Side-chain changes in a minibinder against an Actinomycetes hemerythrin-like protein

The starting design was a 91-residue minibinder whose second helix lay along a helical face of the target, a hemerythrin-like domain-containing protein from Actinomycetes. All structures and binding effects described here came from computational prediction, not from laboratory experiments.

Target: MEPHPSTSDQAFLADLRRHRAELRESMSALEDALAAPATAPPWAPRLHAALVELAADFRTHIDITEGPNGLYSDLLKTSPRLSESVASLIREHALICRQVDNLLARVTASDGIEDVDRVRDLGMAILGRLVRHRQRGSDLVFEAYEFDIGGET

Starting design: NELERELFKLSIKMRRLEMQIEVAEEKLAEAEEERERRERRGDDDDDDSRRLSAEIRYLFFLAMKLEDALDPVEFEYDRTKRELEEERRRR

Computed backbone of the complex, before any changes:
Amino acid sequence: MEPHPSTSDQAFLADLRRHRAELRESMSALEDALAAPATAPPWAPRLHAALVELAADFRTHIDITEGPNGLYSDLLKTSPRLSESVASLIREHALICRQVDNLLARVTASDGIEDVDRVRDLGMAILGRLVRHRQRGSDLVFEAYEFDIGGET
Amino acid sequence: NELERELFKLSIKMRRLEMQIEVAEEKLAEAEEERERRERRGDDDDDDSRRLSAEIRYLFFLAMKLEDALDPVEFEYDRTKRELEEERRRR
């Protein structure tokens, strides 16, 4: 991160704040869809829609973090020592995408979901990974910028 | 009763994080307001304004860190609460 942020940094932070809120909303919508009674006719379509939205919001998260002018690029300029931790977060992006895609595939034949408990377990596991992934990411980012501020000289 | 004790511990942790988030967001809003006042005055290109911009970035990422620390605690609280409700149904 540069020691004298410009107006573009403020636009980036506003975009980051907005996209983070959108991802949180889609995570909450998935949790609610998973918890709804499976005997209700809209359960599978609701779950499918929530997964589609989560996949889209997570793709945006990937763009704003590991994209060419993303948060991880700025983080590594500030704290090159964190490169292995960043690589771990990037690998987890691929894992989460695979988990979401696999669950979408299970739900695509929506009238044929035979194992509701398994689908719920898989969905909750994705959510659990996401909340921990986000915590690890923000801890890493804060560490990088806290150190940069303290090492101004 | 073990689950009830765990819910209580989680609720305390959630409350502490919620308070820390509120404080960080209040400070962030105050700093952002001060920066806006300086910009209206044309005082936005000196060392005090640079320090203010650095403080705003620090507070932004502090709030982000605290929010993301709260989410897993809330997730665990909800899961533990569902376990307690299931245990009570089996009695």

The binder's Y58, F60, F61, L62 and M64 covered a largely hydrophobic patch that included target L13, L16, V141 and F142. Further along, binder E67, D68 and D71 faced target R20, R24 and R134. Each mutant was made from the working design, the best so far, and compared with it. Changes always refer to the binder.

Mutant 1. R35Q altered a first-helix arginine hydrogen-bonded to target Q10, and K65P a second-helix lysine that paired with target D139 and lay against F142. The mutant was predicted to bind more weakly. Q35 still touched Q10 and P65 met S138 and F142, but both polar interactions were gone. Proline may also have strained the helix.

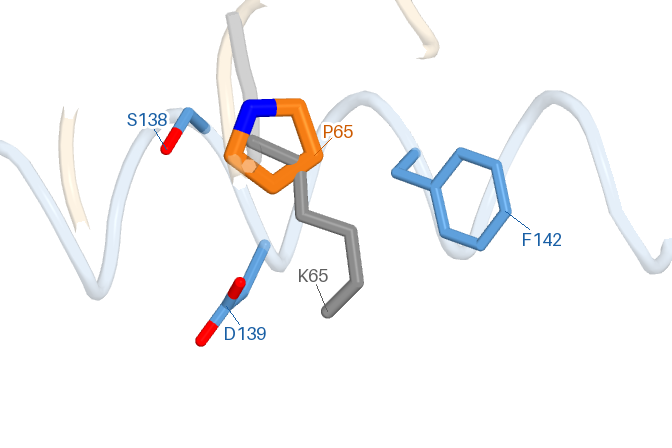
K65P beside target S138, D139 and F142, with the old side chain gray, the new one orange and target residues blue. These views use one predicted model apiece and draw its polar contacts as dashes; the text goes by what most predictions agree on, which may be fewer bonds.

Mutant 2. R50S shortened a second-helix residue that had no steady target contact. Predicted binding was about the same. Serine made no lasting contact either, suggesting that the position contributed little.

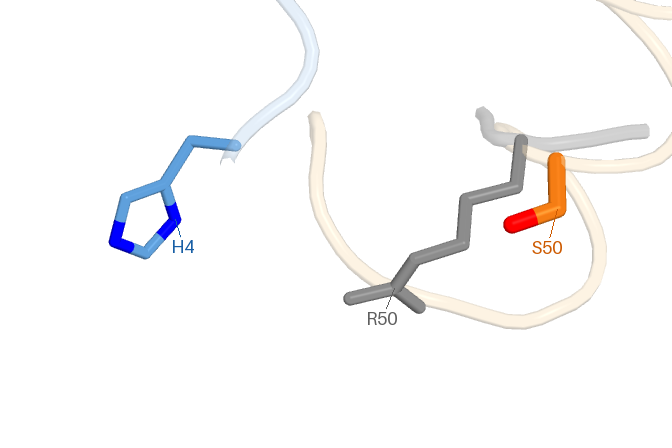
R50S near target H4.

Mutant 3. M64Y replaced a mid-interface methionine touching target R20, S138 and V141, while R82K changed an arginine that grazed M124. A weaker binder was expected. Y64 kept R20 and S138 and added a backbone hydrogen bond with R20, but lost V141; K82 remained peripheral. A rigid ring may have fitted less well than flexible methionine, though the changes were not separated.

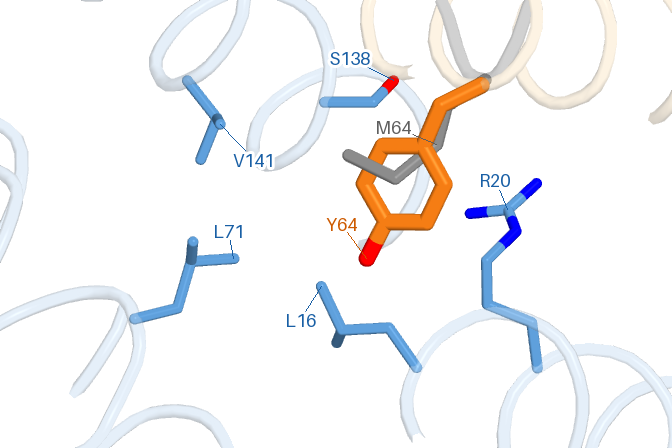
M64Y among target L16, R20, L71, S138 and V141.

Mutant 4. D68W replaced an aspartate that formed salt bridges with target R20 and R134, hydrogen-bonded to S138 and touched Q135. This mutant was predicted to bind more weakly. It adopted a different pose, with W68 against target L16, R20, H61, T65 and L71. The bulky, uncharged ring probably could not occupy the aspartate's polar site.

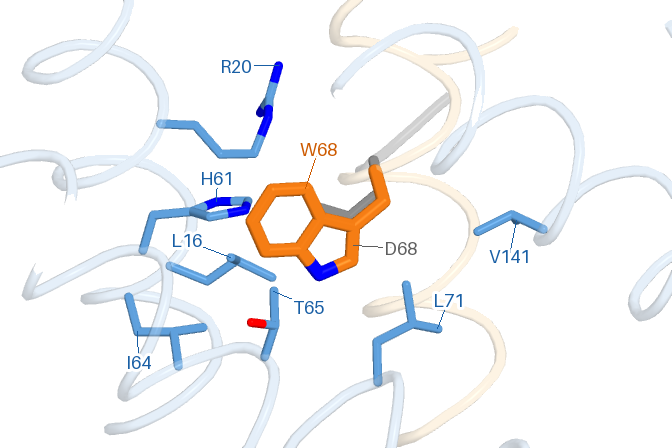
D68W with target L16, R20, H61, I64, T65, L71 and V141, the old binder laid onto the mutant's pose.

Mutant 5. K65R changed the lysine paired with target D139, and E67R reversed the charge of a glutamate bridging to R20 and R24. Expected binding hardly moved. R65 retained D139 and F142, whereas R67 had no stable partner. The salt bridges of E67 thus seemed dispensable, at least alongside R65.

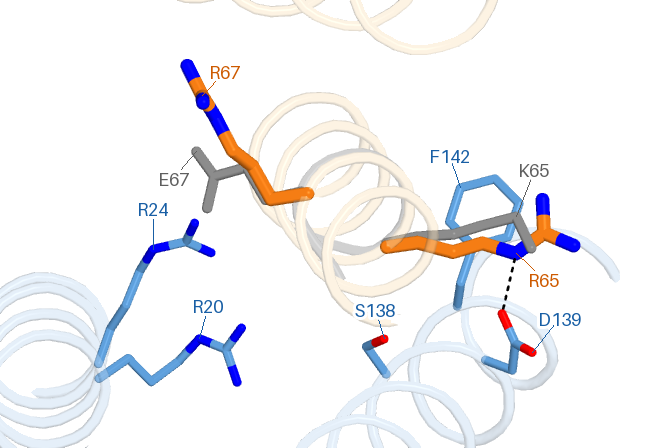
K65R and E67R with target R20, R24, S138, D139 and F142.

Mutant 6. L28F enlarged a first-helix leucine that just reached target R17, and Y58E replaced a tyrosine resting on F142 and I149. The pair left predicted binding essentially unchanged. F28 stayed marginal, and E58 touched F147 and I149. New contacts, including binder L59 with target I149, may have offset the lost ring.

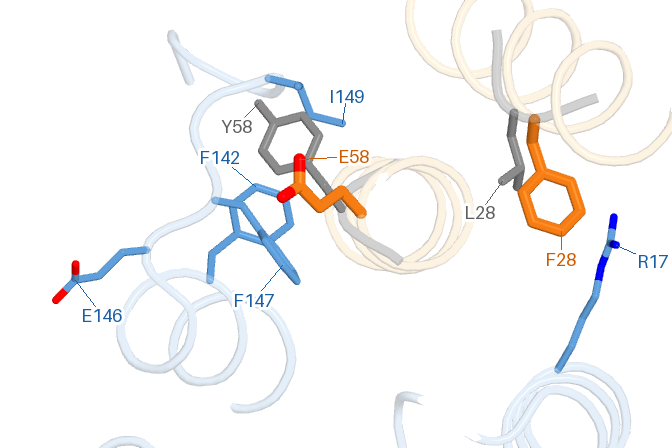
Y58E and L28F with target R17, F142, E146, F147 and I149.

Mutant 7. R57F replaced a second-helix arginine salt-bridged to target D148, and Y58L the adjacent tyrosine on F142 and I149. The mutant was predicted to bind more tightly and became the working design. F57 lay against D9, L13 and Y145, and L58 against F142, Y145, E146 and T153. Together they probably extended the hydrophobic interface, although neither was tested alone.

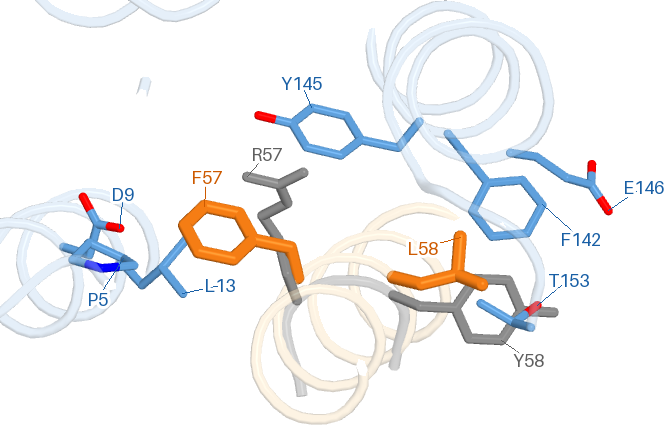
R57F and Y58L with target P5, D9, L13, F142, Y145, E146 and T153.

Mutant 8. D68I replaced the aspartate held by target R20, R134 and S138, and F75Y added a hydroxyl to a ring that now touched E31. The result was expected to be a far weaker binder. No reliable pose emerged, so new contacts could not be assigned. Given mutant 4, losing the aspartate was the likelier cause, but F75Y may have contributed.

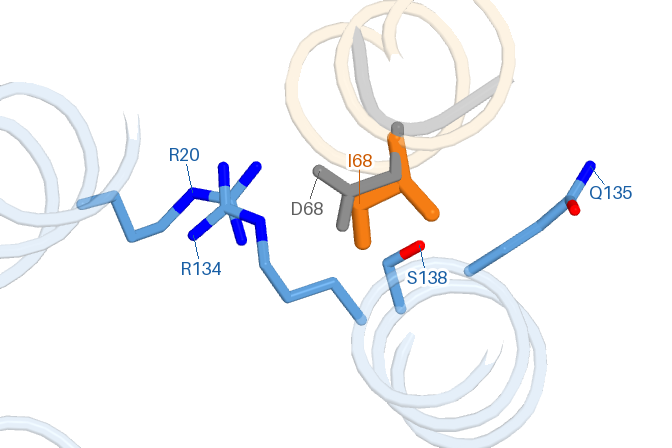
D68I with target R20, R134, Q135 and S138, the mutant laid onto the working design's pose.

Mutant 9. K65A truncated the lysine touching target D139 and F142, and R82K changed an arginine that now paired with E31 and touched A35. Binding was predicted to be weaker. A65 reached only S138, and K82 had no steady contact. Either lost salt bridge could have mattered.

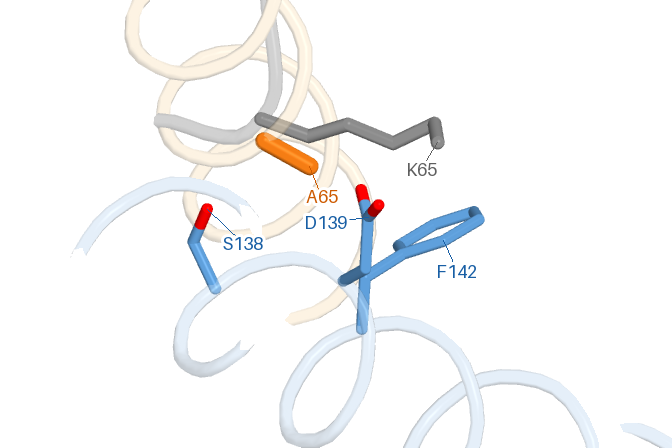
K65A beside target S138, D139 and F142.

Mutant 10. K65A was next made alone, removing the side chain that reached target D139 and F142. It too was expected to be a weaker binder. Alanine again touched only S138, so this change could account for mutant 9 by itself. With mutants 1 and 5, it suggested that the site suited a long, positive side chain.

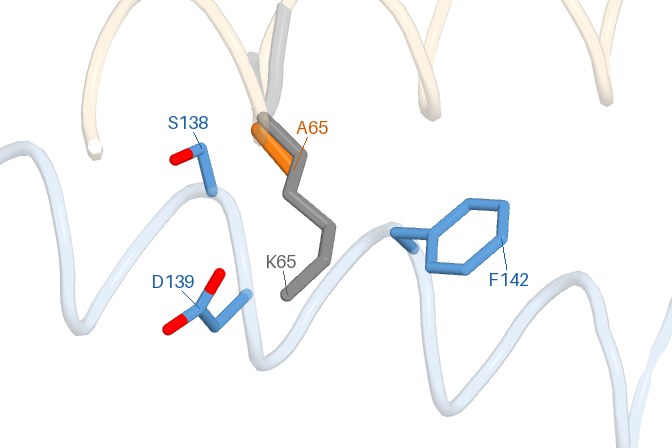
The single change K65A with target S138, D139 and F142.

Mutant 11. R51K altered an arginine that brushed target E152, and D71Y an aspartate bridging to R24 and R134. Predicted binding stayed roughly level. K51 had no lasting contact, while Y71 lay against R24, M27 and V131, perhaps replacing charge pairing with packing of similar value.

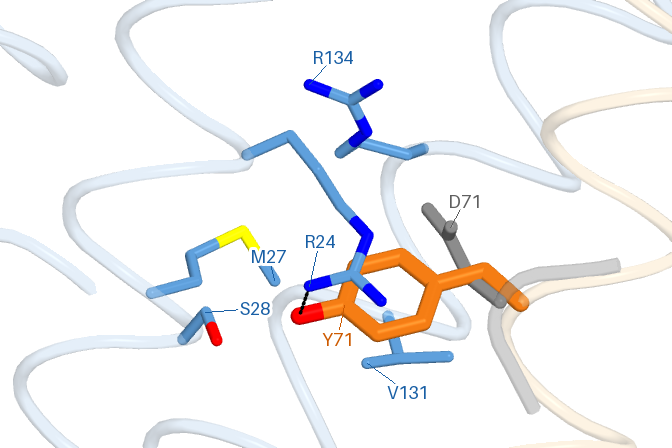
D71Y among target R24, M27, S28, V131 and R134.

Mutant 12. A54F enlarged a second-helix alanine in marginal contact with target G151. The mutant was expected to bind about as well as the working design. F54 reached Y145, I149 and G150; the contacts did not explain why this added packing brought no gain.

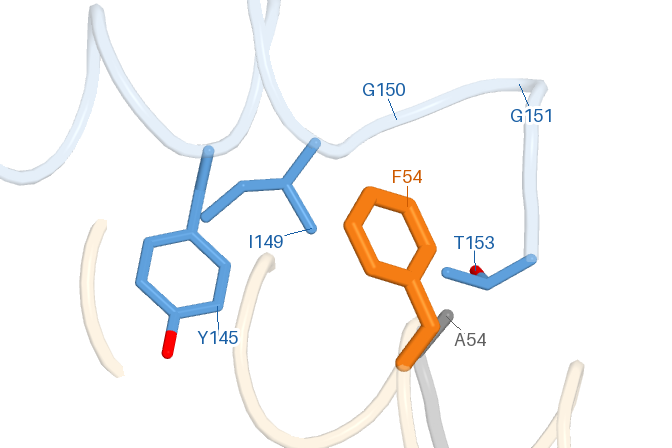
A54F with target Y145, I149, G150, G151 and T153.

Mutant 13. R50F changed the arginine lacking a steady partner, and F60I a phenylalanine seated on target L13, L16 and R17. Much weaker binding was predicted. F50 found no partner either. I60 touched L13, A14 and R17 but missed L16, while binder L58 lost target F142 and binder F61 lost target L71. The smaller, branched residue at 60 had probably unsettled the central packing.

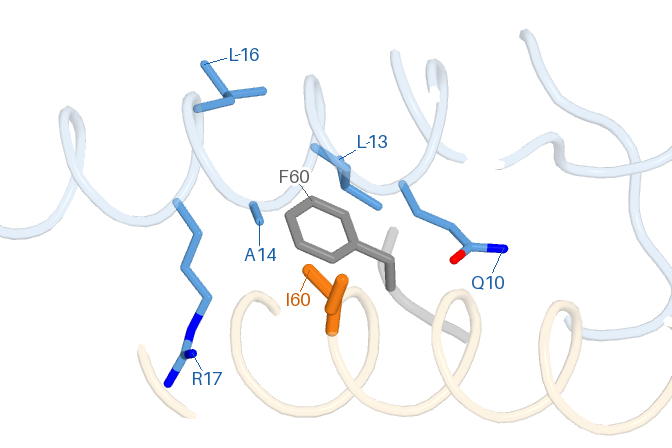
F60I with target Q10, L13, A14, L16 and R17.

Mutant 14. L62M changed a leucine lying on target F142, and E74D shortened a glutamate paired with R24. No appreciable difference in binding was predicted. Both new residues kept those partners, as suited such conservative changes.

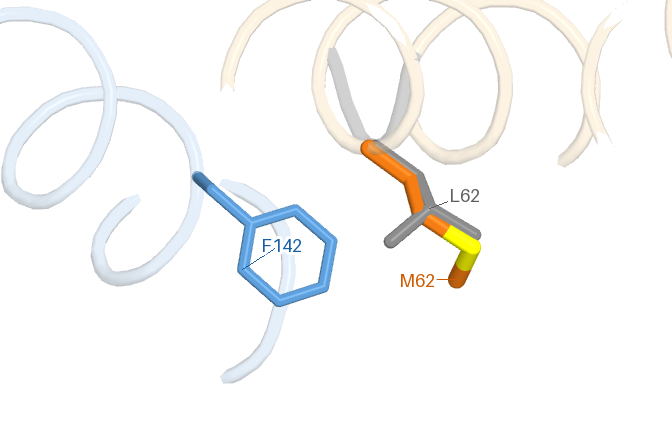
L62M beside target F142.

Mutant 15. E39R reversed the charge of a first-helix residue with no stable target contact. Expected binding was similar. The arginine also stayed free, so charge there apparently mattered little.

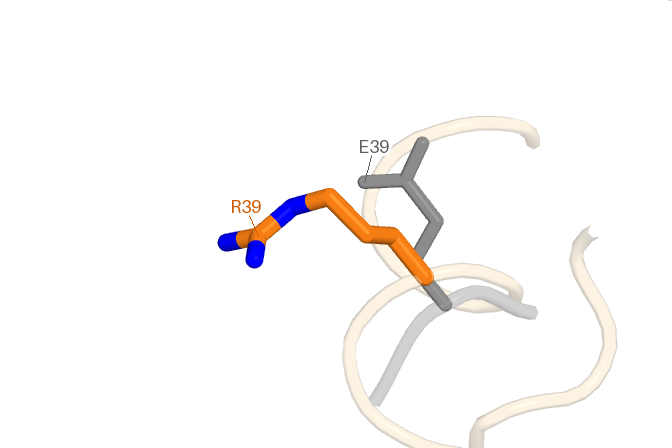
E39R, with no target residue close enough to be drawn.

Mutant 16. F60L alone replaced the ring resting on target L13, L16 and R17. The mutant was predicted to bind far more weakly. The pose shifted, leaving L60 against Q10, L13 and A14. Binder L58 lost target F142 and Y145, and binder F61 lost target L71. The resemblance to mutant 13 suggested that the ring anchored the helix in a way that smaller aliphatic residues could not.

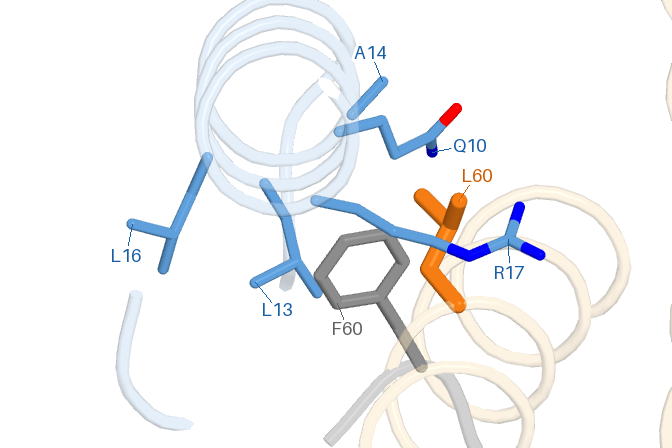
F60L with target Q10, L13, A14, L16 and R17.

Mutant 17. P72V replaced a proline within the second helix that touched target V131. This mutant was expected to be a stronger binder and became the working design. V72 kept V131 and added R132 and Q135, while binder D68 gained a salt bridge with target R24 and binder E74 lost one. Broader packing and a restored backbone NH in the helix were both plausible reasons.

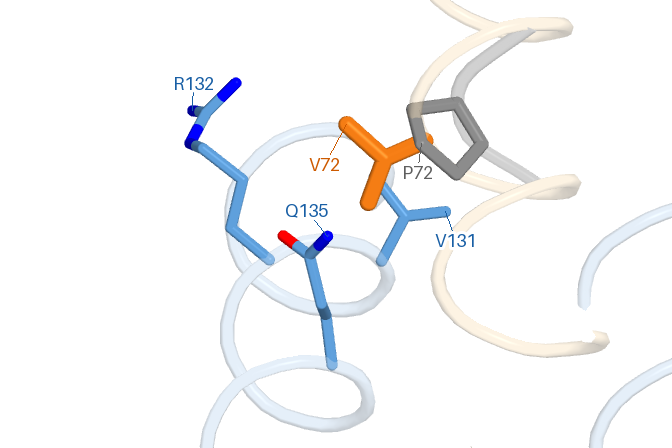
P72V with target V131, R132 and Q135.

Mutant 18. R35Q changed the arginine lying against target Q10, and A69R an alanine that skimmed Q135. Predicted binding was little altered. Q35 hydrogen-bonded to Q10, and R69 paired with D139 as binder K65 lost that salt bridge, apparently exchanging one ion pair for another.

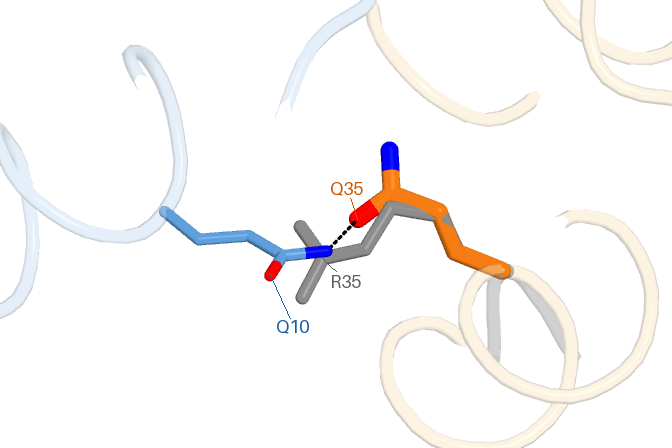
R35Q beside target Q10.

The best design overall was mutant 17, carrying R57F, Y58L and P72V. Its interface was modelled with confidence, and it was predicted to bind more tightly than the starting design.

Final design: NELERELFKLSIKMRRLEMQIEVAEEKLAEAEEERERRERRGDDDDDDSRRLSAEIFLLFFLAMKLEDALDVVEFEYDRTKRELEEERRRR

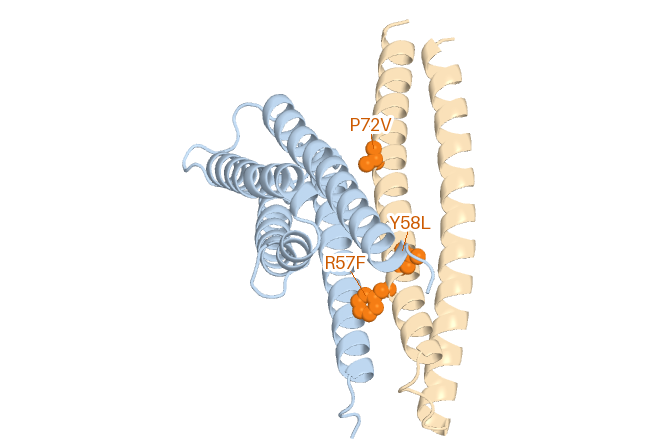
The final complex, with the target pale blue, the binder pale orange and side chains that differ from the start as orange spheres.

For this target, the predictions favored a helix presenting a broad hydrophobic face next to a few well-placed charges. Binder position 60 needed its phenylalanine over target L13, L16 and R17. F57 and L58, as a pair, extended that face around target Y145, alongside binder F61, which was never varied, and M64. Position 68 favored aspartate between target R20, R134 and S138, and position 65 favored lysine or arginine reaching D139 and F142. At 72, valine against target V131 was preferred to proline.

The predictions argued against smaller aliphatic residues at 60, bulky uncharged residues at 68, alanine or proline at 65 and, less certainly, tyrosine at 64. The binder's salt bridges at 67 and 71 appeared replaceable, and neither added bulk at 54 nor changes at the peripheral positions 39 and 50 improved predicted binding.